# Reading the interface between a minibinder and ribonuclease VapC

The starting design was a helical minibinder of 83 residues that sat against its target, ribonuclease VapC, mainly through its first and third helices. All structures here were computed rather than measured, so every effect on binding should be read as a prediction.

Target sequence: MIYLDTAPLIKLIRRESESDELADWIEQRRPSMLVSSTLAEVEVPRALRRSEPELLAAVPAVLQRVGLYEIDELVRATAAAYQDANLRSPNAIHLATAHAALGAELTAFVTYDKRLLASAEALGLPVAHPGA

Starting binder sequence: SEAEAIREFRKFIRQLLKKYAEYKRIAHSGDRSEAALARMEELRKEFIEKFEELEAFVEENPQFAEFFDFLWFRDFYKAFKAM

Predicted starting complex, target first:
């Protein structure tokens, strides 16, 4: 399973410098399932509303290709327990979802956030940032 | 509506993903206690039932038949049914 945080999901909706390489990287890994958190259903529209609200109509088309994992008891407990005081709640939820809920099924953790990348590496997750 | 169909499809996928992830967590833990094996069997049966509900939904909404997550879980469903 390939975990995508909000930034790579936005790159699949809005054309950015990394978008073509990210799309190719995902295609090369078919049929690996794309997974994110239900938190992305909030974060993606909010980010686009701020920057390019005309792209809000494209959100369902991208999210229908992604399995969304609930912020359930396991995810909440894991996210709350991270000791890094600088790890903010959205990043803790993404990290806990990939690390605890997906576990050994995770083959890549895709993020472009430098702090989240460092936290994921410290946990031994298979990080990726195609095109960056 | 199309928006309602997409929301219902994603609800099926969320439920299947949760059951799959829990099953794999137990399988990879190495716990083969009576309780762990019983929980894995429960998850297998629940996954099978939920996927068959999704198949019925996709028959009525054929646009989802070619989606990655549907095809991905269908392959896993076939493996579970053969056990």
């Amino acid at each position: 399973m390939i975990y995508l945080d909000t930034a790579p999901l936005i790159k699949l909706i809005r054309r950015e410098s990394e978008s073509d390489e990210l799309a190719d990287w995902i295609e090369q890994r078919r049929p690996s399932m794309l997974v994110s958190s239900t938190l992305a259903e909030v974060e993606v529209p909010r980010a686009l509303r701020r920057s390019e609200p005309e792209l809000l109509a494209a959100v369902p088309a991208v999210l229908q290709r992604v399995g969304l994992y609930e912020i359930d008891e396991l995810v909440r407990a894991t996210a709350a327990a991270y000791q890094d005081a600088n790890l903010r709640s959205p990043n803790a939820i993404h990290l806990a979802t990939a690390h605890a809920a997906l576990g050994a099924e995770l083959t890549a953790f895709v993020t472009y956030d430098k702090r989240l990348l460092a936290s994921a590496e410290a946990l031994g997750l298979p990080v990726a940032h195609p095109g960056a | 509506s199309e928006a309602e169909a997409i929301r219902e499809f994603r609800k099926f996928i969320r439920q299947l993903l949760k059951k799959y992830a829990e099953y794999k967590r137990i399988a990879h833990s190495g716990d083969r206690s009576e309780a762990a094996l019983a929980r894995m069997e429960e998850l297998r049966k629940e996954f099978i039932e939920k996927f068959e509900e999704l198949e019925a939904f996709v028959e009525e909404n054929p646009q989802f038949a070619e989606f990655f997550d549907f095809l991905w879980f269908r392959d896993f469903y076939k493996a579970f049914k053969a056990m």

Helix 1 supplied most of the interface. Near its beginning, binder R10 and R14 formed salt bridges with target E41 and lay against target Q64 and L68, respectively. In its middle, binder L17 nestled among target M1, V35, G67 and Y69, a largely nonpolar patch on the target's strands. Binder A21 also touched target Y69, while binder Y20 met target M1 and hydrogen-bonded to target E105. Farther along, binder K24, R25 and H28 reached target E105, L74 and A104, respectively.

From a loop, binder F67 leaned on target Q64. On helix 3, binder F68 met target R30, binder W72 and F73 shared target M33, and the tryptophan also reached target M1.

Each variant was made from the best design so far, the incumbent, and compared with it. Mutated positions always belong to the binder.

## I to L at position 6

With I changed to L at position 6, the variant scored about level with the incumbent. The isoleucine, on helix 1, had only grazed target Q64, and the leucine brushed target P60 and Q64 just as lightly. Binder R10 gained a hydrogen bond to the backbone of target P60, without evident benefit. Exchanging similar side chains at the rim probably changed too little to matter, and the mutation was not kept.

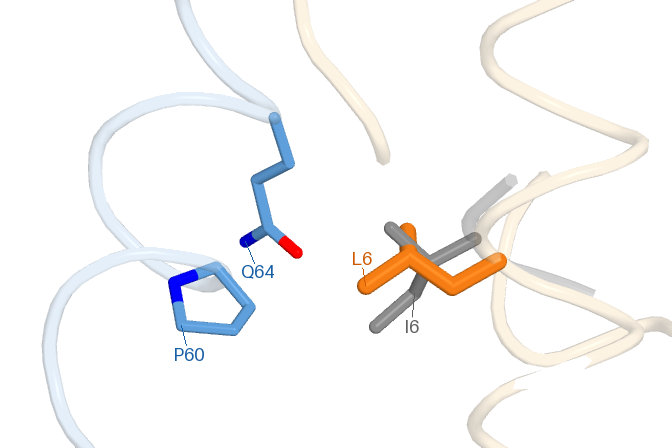
I to L at position 6 is shown near target P60 and Q64, with the old side chain gray, the new one orange and target residues blue. In every panel, a dashed line is a polar contact in that particular model; the text follows the consensus of the predictions, so the two can differ.

## W to Y at position 72

Mutating W to Y at position 72 decreased predicted affinity sharply. The tryptophan had rested on target M1 and M33, whereas the variant could not be placed reliably on the target. Tyrosine's smaller ring and polar hydroxyl may suit these methionines poorly, though there were no dependable new contacts to check this against. The incumbent stayed.

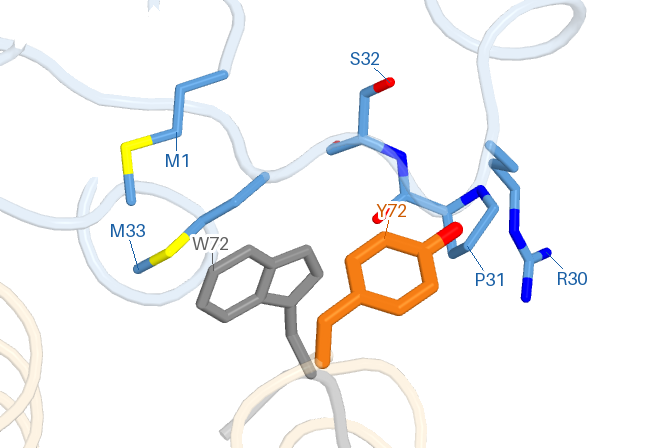
W to Y at position 72 is overlaid on the earlier design's pose, beside target M1, P31, S32 and M33.

## R to W at position 10, D to F at position 69 and W to Y at position 72

A variant combining R to W at position 10, D to F at position 69 and W to Y at position 72 scored far below the incumbent. It removed the arginine paired with target E41, an aspartate skimming target M33 and Q64 to V66, and the tryptophan on target M1 and M33. No trustworthy complex emerged, and all three mutations were dropped. Because the tyrosine alone had caused a large decrease, this result said little about the other two.

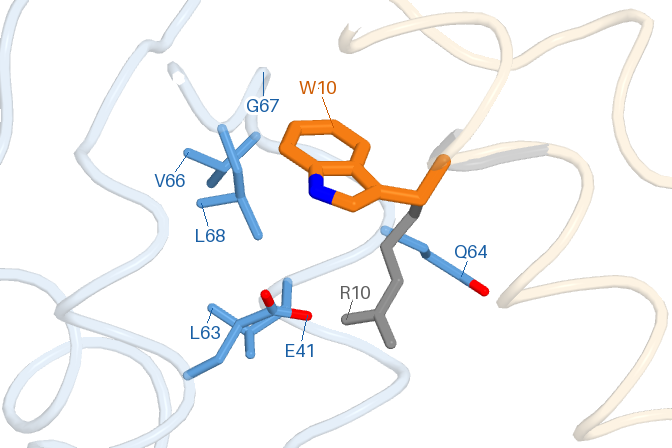
R to W at position 10 is laid onto the earlier design's pose, near target E41, L63 and Q64.

## F to V at position 73

Predicted affinity decreased steeply with F to V at position 73. The phenylalanine had pressed against target M33, and with valine the binder's placement became uncertain. Aromatic rings pair well with methionine, and the short, branched valine probably could not reach as far. Phenylalanine was retained.

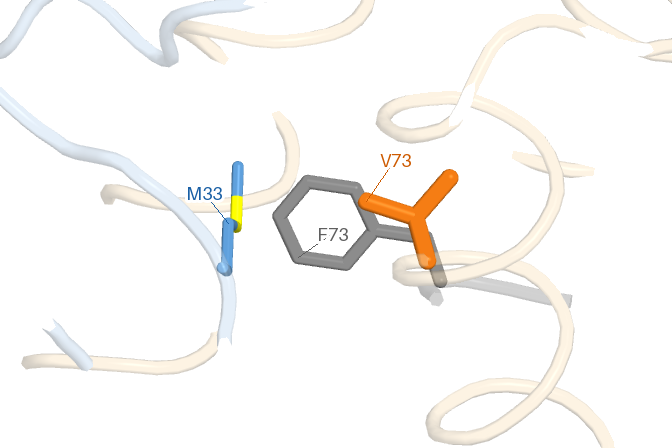
F to V at position 73 is superimposed on the earlier design's pose, next to target M33.

## A to L at position 21

Changing A to L at position 21 increased predicted affinity greatly. Alanine had touched only target Y69. Leucine kept that contact and extended to target M1, L102 and E105, while elsewhere binder D69 settled against target M33.

The likely explanation is that alanine had left a mostly nonpolar space unfilled. A small residue can be in contact with a target and still leave much of the available surface unused. This variant became the incumbent.

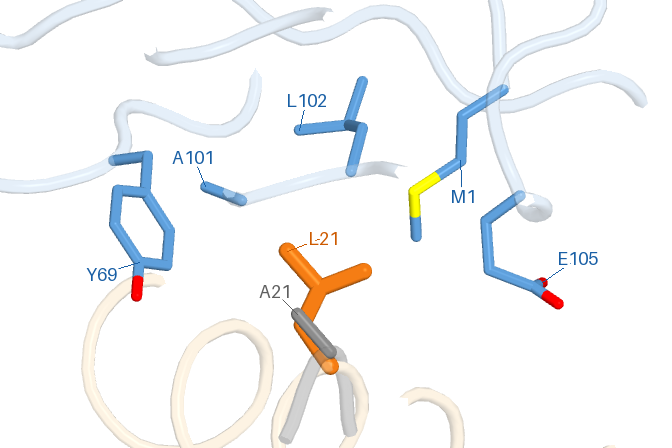
A to L at position 21 is shown among target M1, Y69, L102 and E105.

## D to N at position 69

The variant with D to N at position 69 scored above the incumbent. Like the aspartate, the asparagine lay against target M33, but it also met target R65 and hydrogen-bonded to the backbone of target Q64. Binder I6, F9 and L17 gained contacts with target P60, Q64 and L68, respectively.

The two side chains are nearly the same size, but asparagine's amide can donate a hydrogen bond to a backbone carbonyl, which a charged aspartate cannot. That may have seated the binder more closely. The mutation was carried forward.

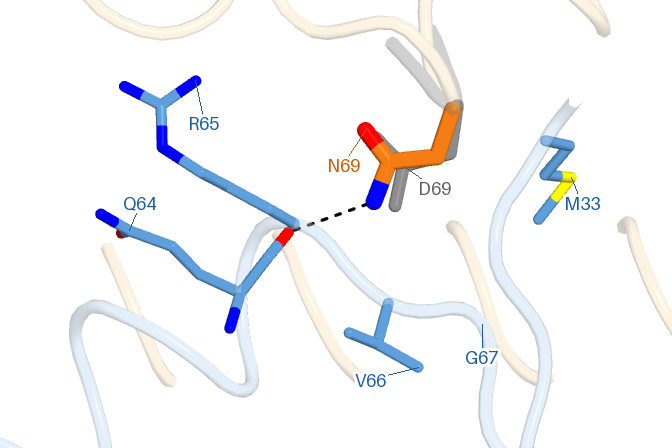
D to N at position 69 is shown beside target M33, Q64 and R65.

## L to H at position 17

A large decrease in predicted affinity followed L to H at position 17. Leucine had been surrounded by target M1, V35, G67, L68 and Y69, while the histidine variant found no convincing bound arrangement. Burying a polar ring without hydrogen-bond partners is costly, which plausibly accounts for the result. Leucine stayed.

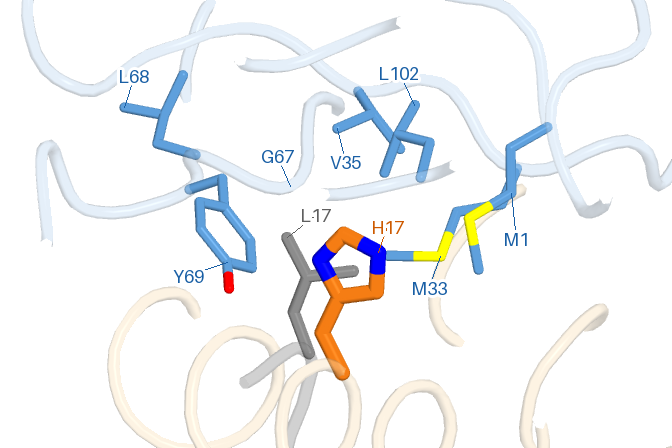
L to H at position 17 is shown among target M1, V35, G67, L68 and Y69.

## L to W at position 21

With L to W at position 21, the design scored far below the incumbent. Leucine had fitted among target M1, Y69, L102 and E105, but no reliable contacts could be assigned to tryptophan. Together with the alanine result, this suggested a space of limited size, underfilled by a methyl group and crowded by a rigid double ring. The mutation was discarded.

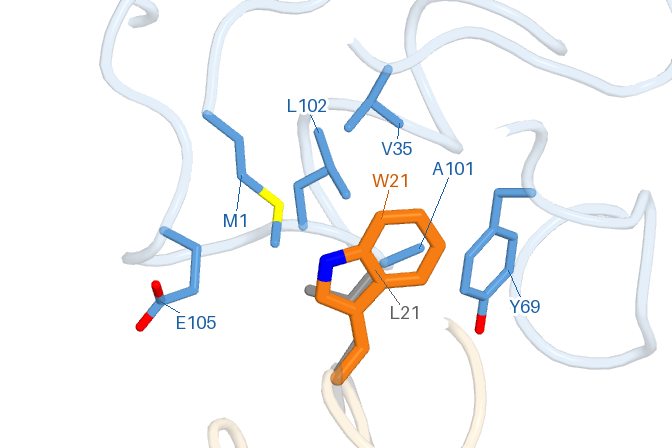
L to W at position 21 is shown with target M1, Y69, L102 and E105.

## L to V at position 17

The mutation L to V at position 17 decreased predicted affinity greatly. Leucine's seat on the strands around target V35 and Y69 gave way to an uncertain pose. Valine is also nonpolar, so that property alone was apparently insufficient. Its shorter reach and its branching near the backbone, which helices tolerate less well, could both have contributed. The incumbent was unchanged.

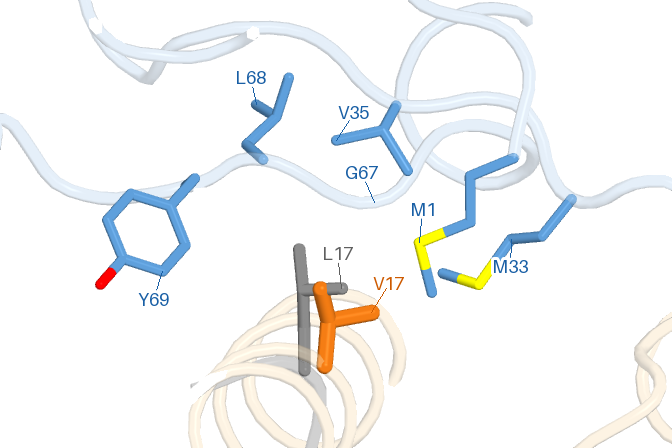
L to V at position 17 is overlaid on the earlier design's pose, near target M1, V35, G67 and Y69.

## W to M at position 72

Predicted affinity held roughly steady with W to M at position 72. Tryptophan had covered target M1, S32 and M33, whereas methionine lay against target P31. Binder I6 lost its contact with target P60, binder Y20 its packing against target E105, and binder R25 a hydrogen bond to target Y69.

The contacts do not explain why these losses cost so little. Perhaps flexible methionine could adapt where tyrosine could not. Tryptophan was kept.

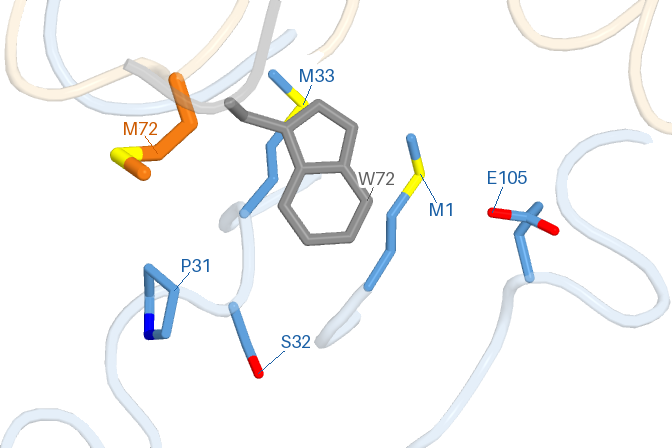
W to M at position 72 is shown beside target M1, P31, S32 and M33.

## F to P at position 68

The variant carrying F to P at position 68 scored above the incumbent and replaced it. Phenylalanine had leaned on target R30, while proline only skimmed target S32 and R65, and binder R25 lost its hydrogen bond to target Y69. These contacts do not account for the gain. One possibility is that proline, which restricts the backbone and often suits the first turn of a helix, steadied the beginning of helix 3.

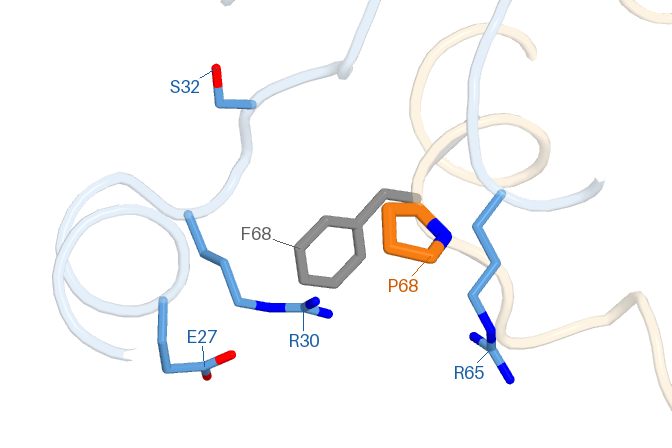
F to P at position 68 is shown near target E27, R30, S32 and R65.

## F to I at position 67

Changing F to I at position 67 left predicted affinity essentially unchanged. From the loop, phenylalanine had touched target Q64 and R65, and isoleucine kept only the former. Meanwhile binder N69 gained a hydrogen bond to the backbone of target R65, and binder W72 reached target P31. Gains and losses may have cancelled, and the incumbent stayed.

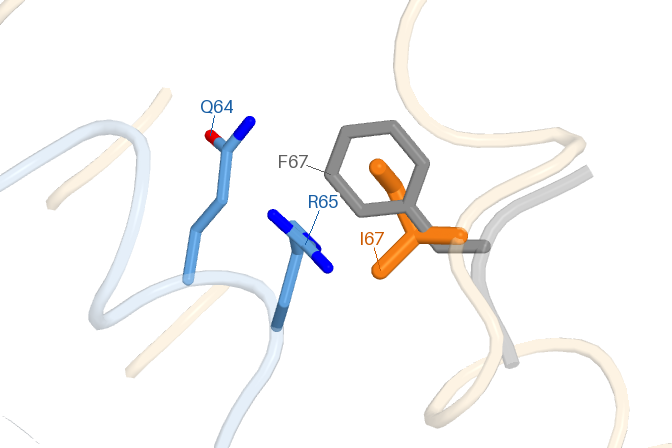
F to I at position 67 is shown next to target Q64 and R65.

## N to D at position 69

Reverting N to D at position 69 decreased predicted affinity. Aspartate still met target M33 but gave up target R65 and the hydrogen bond to the backbone of target Q64. Binder I6 and L17 also drew away from target P60 and L68, respectively, and a new salt bridge between binder K18 and target E70 did not compensate. This supported the idea that the position benefits from a hydrogen-bond donor, and asparagine remained.

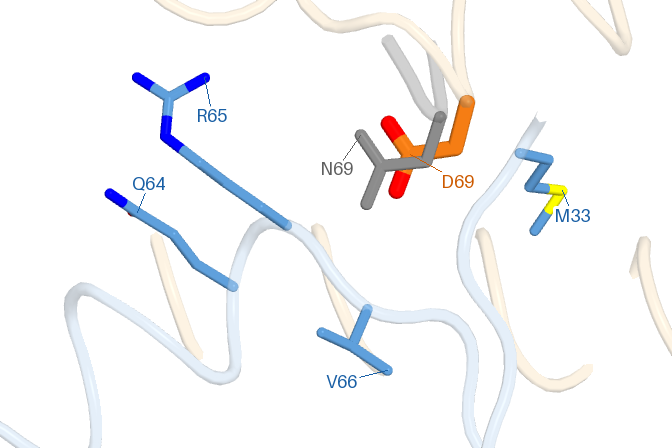
N to D at position 69 is shown with target M33, Q64, R65 and V66.

## R to W at position 10

On its own, R to W at position 10 scored below the incumbent. Both side chains lay against target L63 and Q64, but tryptophan exchanged the salt bridge to target E41 for a hydrogen bond to the backbone of target L63. Binder R14 gained a contact with target L68. The bulky ring may have fitted too awkwardly to repay the lost charge pairing, and it was not kept.

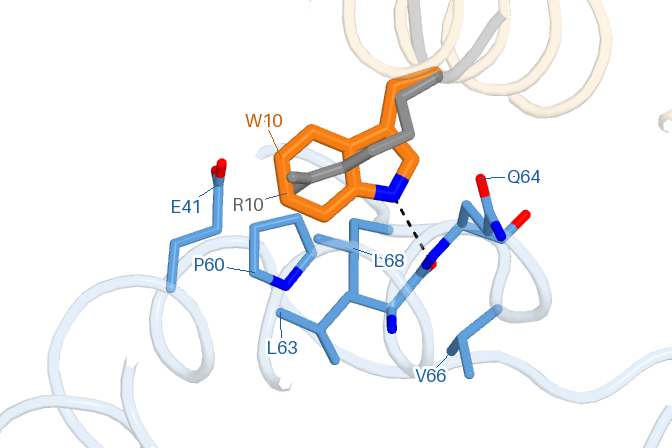
R to W at position 10 is shown near target E41, L63, Q64 and L68.

## L to F at position 17, R to I at position 25 and W to Q at position 72

Together, L to F at position 17, R to I at position 25 and W to Q at position 72 decreased predicted affinity sharply. The leucine had filled the patch around target V35, and the tryptophan had covered target M1, S32 and M33. The arginine had touched target L74 and hydrogen-bonded to the backbone of target A101.

The variant had no dependable pose and was set aside. The sensitivity of position 17 made phenylalanine a reasonable suspect, but the three effects could not be separated.

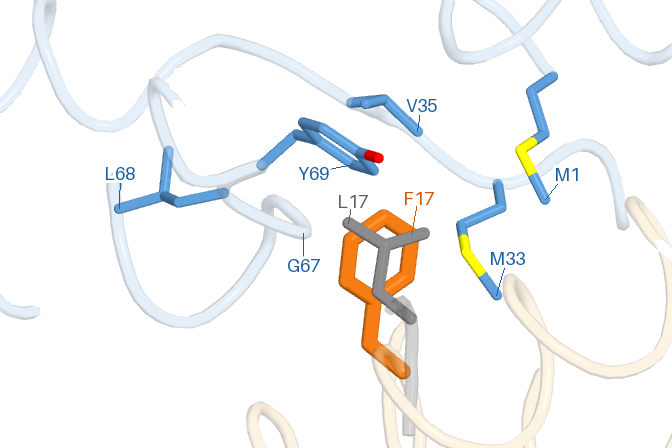
L to F at position 17 is shown among target M1, M33, V35 and Y69.

## R to M at position 10, F to N at position 67 and F to A at position 76

Predicted affinity increased when R to M at position 10, F to N at position 67 and F to A at position 76 were combined. Methionine stayed against target L63 and Q64 without the salt bridge to target E41. Asparagine replaced phenylalanine's packing against target Q64 and R65 with a hydrogen bond to the backbone of that glutamine. Position 76, on helix 3, made no persistent target contact before or after.

Elsewhere, binder R14 gained target L68, binder P68 settled against target R65, and binder L17 exchanged target L68 for M33. Binder Y20 and W72 lost packing against target E105 and S32, respectively.

No single mutation could be credited, although a salt bridge from position 10 was apparently dispensable in this setting. All three were carried forward.

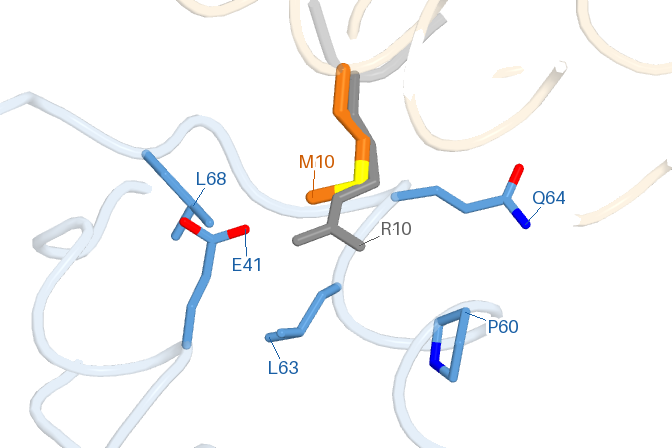
R to M at position 10 is shown beside target E41, L63 and Q64.

## F to Y at position 64

The variant with F to Y at position 64 scored on a par with the incumbent. Either ring, projecting from the binder's loop, made only glancing contact with target Q64, and binder I6 lost its packing against that glutamine. The added hydroxyl probably had little to engage, and the mutation was not adopted.

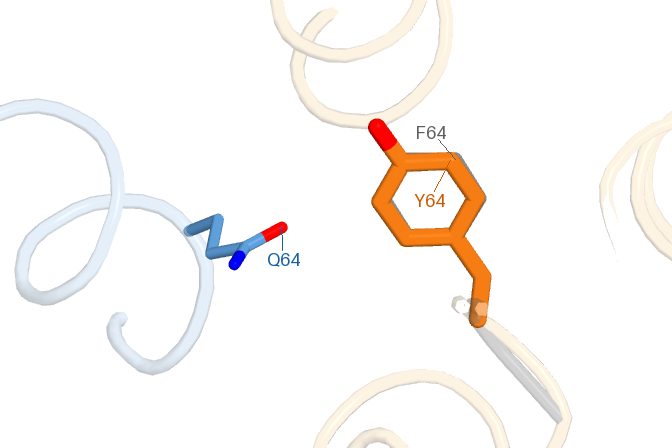
F to Y at position 64 is shown near target Q64.

## The best design overall

The last incumbent scored far above the starting design, and its interface was predicted with confidence. It differed from the start by carrying M10, L21, N67, P68, N69 and A76.

Final binder sequence: SEAEAIREFMKFIRQLLKKYLEYKRIAHSGDRSEAALARMEELRKEFIEKFEELEAFVEENPQFAENPNFLWFRDAYKAFKAM

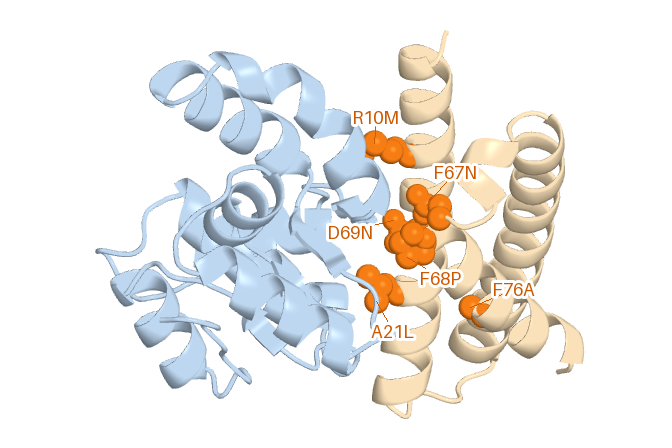
The whole final complex is shown with the target pale blue, the binder pale orange and the side chains that differ from the start as orange spheres.

## What VapC wants from a binder

The predictions favored a closely fitted nonpolar center, with leucines at binder positions 17 and 21 covering the surface around target M1, V35, Y69 and L102. Beside it, target M33 was better served by phenylalanine than by valine at binder position 73. Position 72 accepted tryptophan or methionine, both sizable and largely nonpolar.

Around that center, the models preferred asparagine at binder position 69, hydrogen-bonded to the backbone of target Q64, and proline at position 68. Methionine at 10, asparagine at 67 and alanine at 76 were favored only as a set. The best design also paired binder R14 with target E41 and binder K18 with target E70 and D72, though neither binder position was varied. The substitutions of leucine at 6, tyrosine at 64 and isoleucine at 67 made little predicted difference.

The predictions argued against tryptophan at binder position 10 and aspartate at 69. They argued most strongly against changes that appeared to leave the center too polar, underfilled or crowded: histidine or valine at 17, alanine or tryptophan at 21, tyrosine at 72 and valine at 73.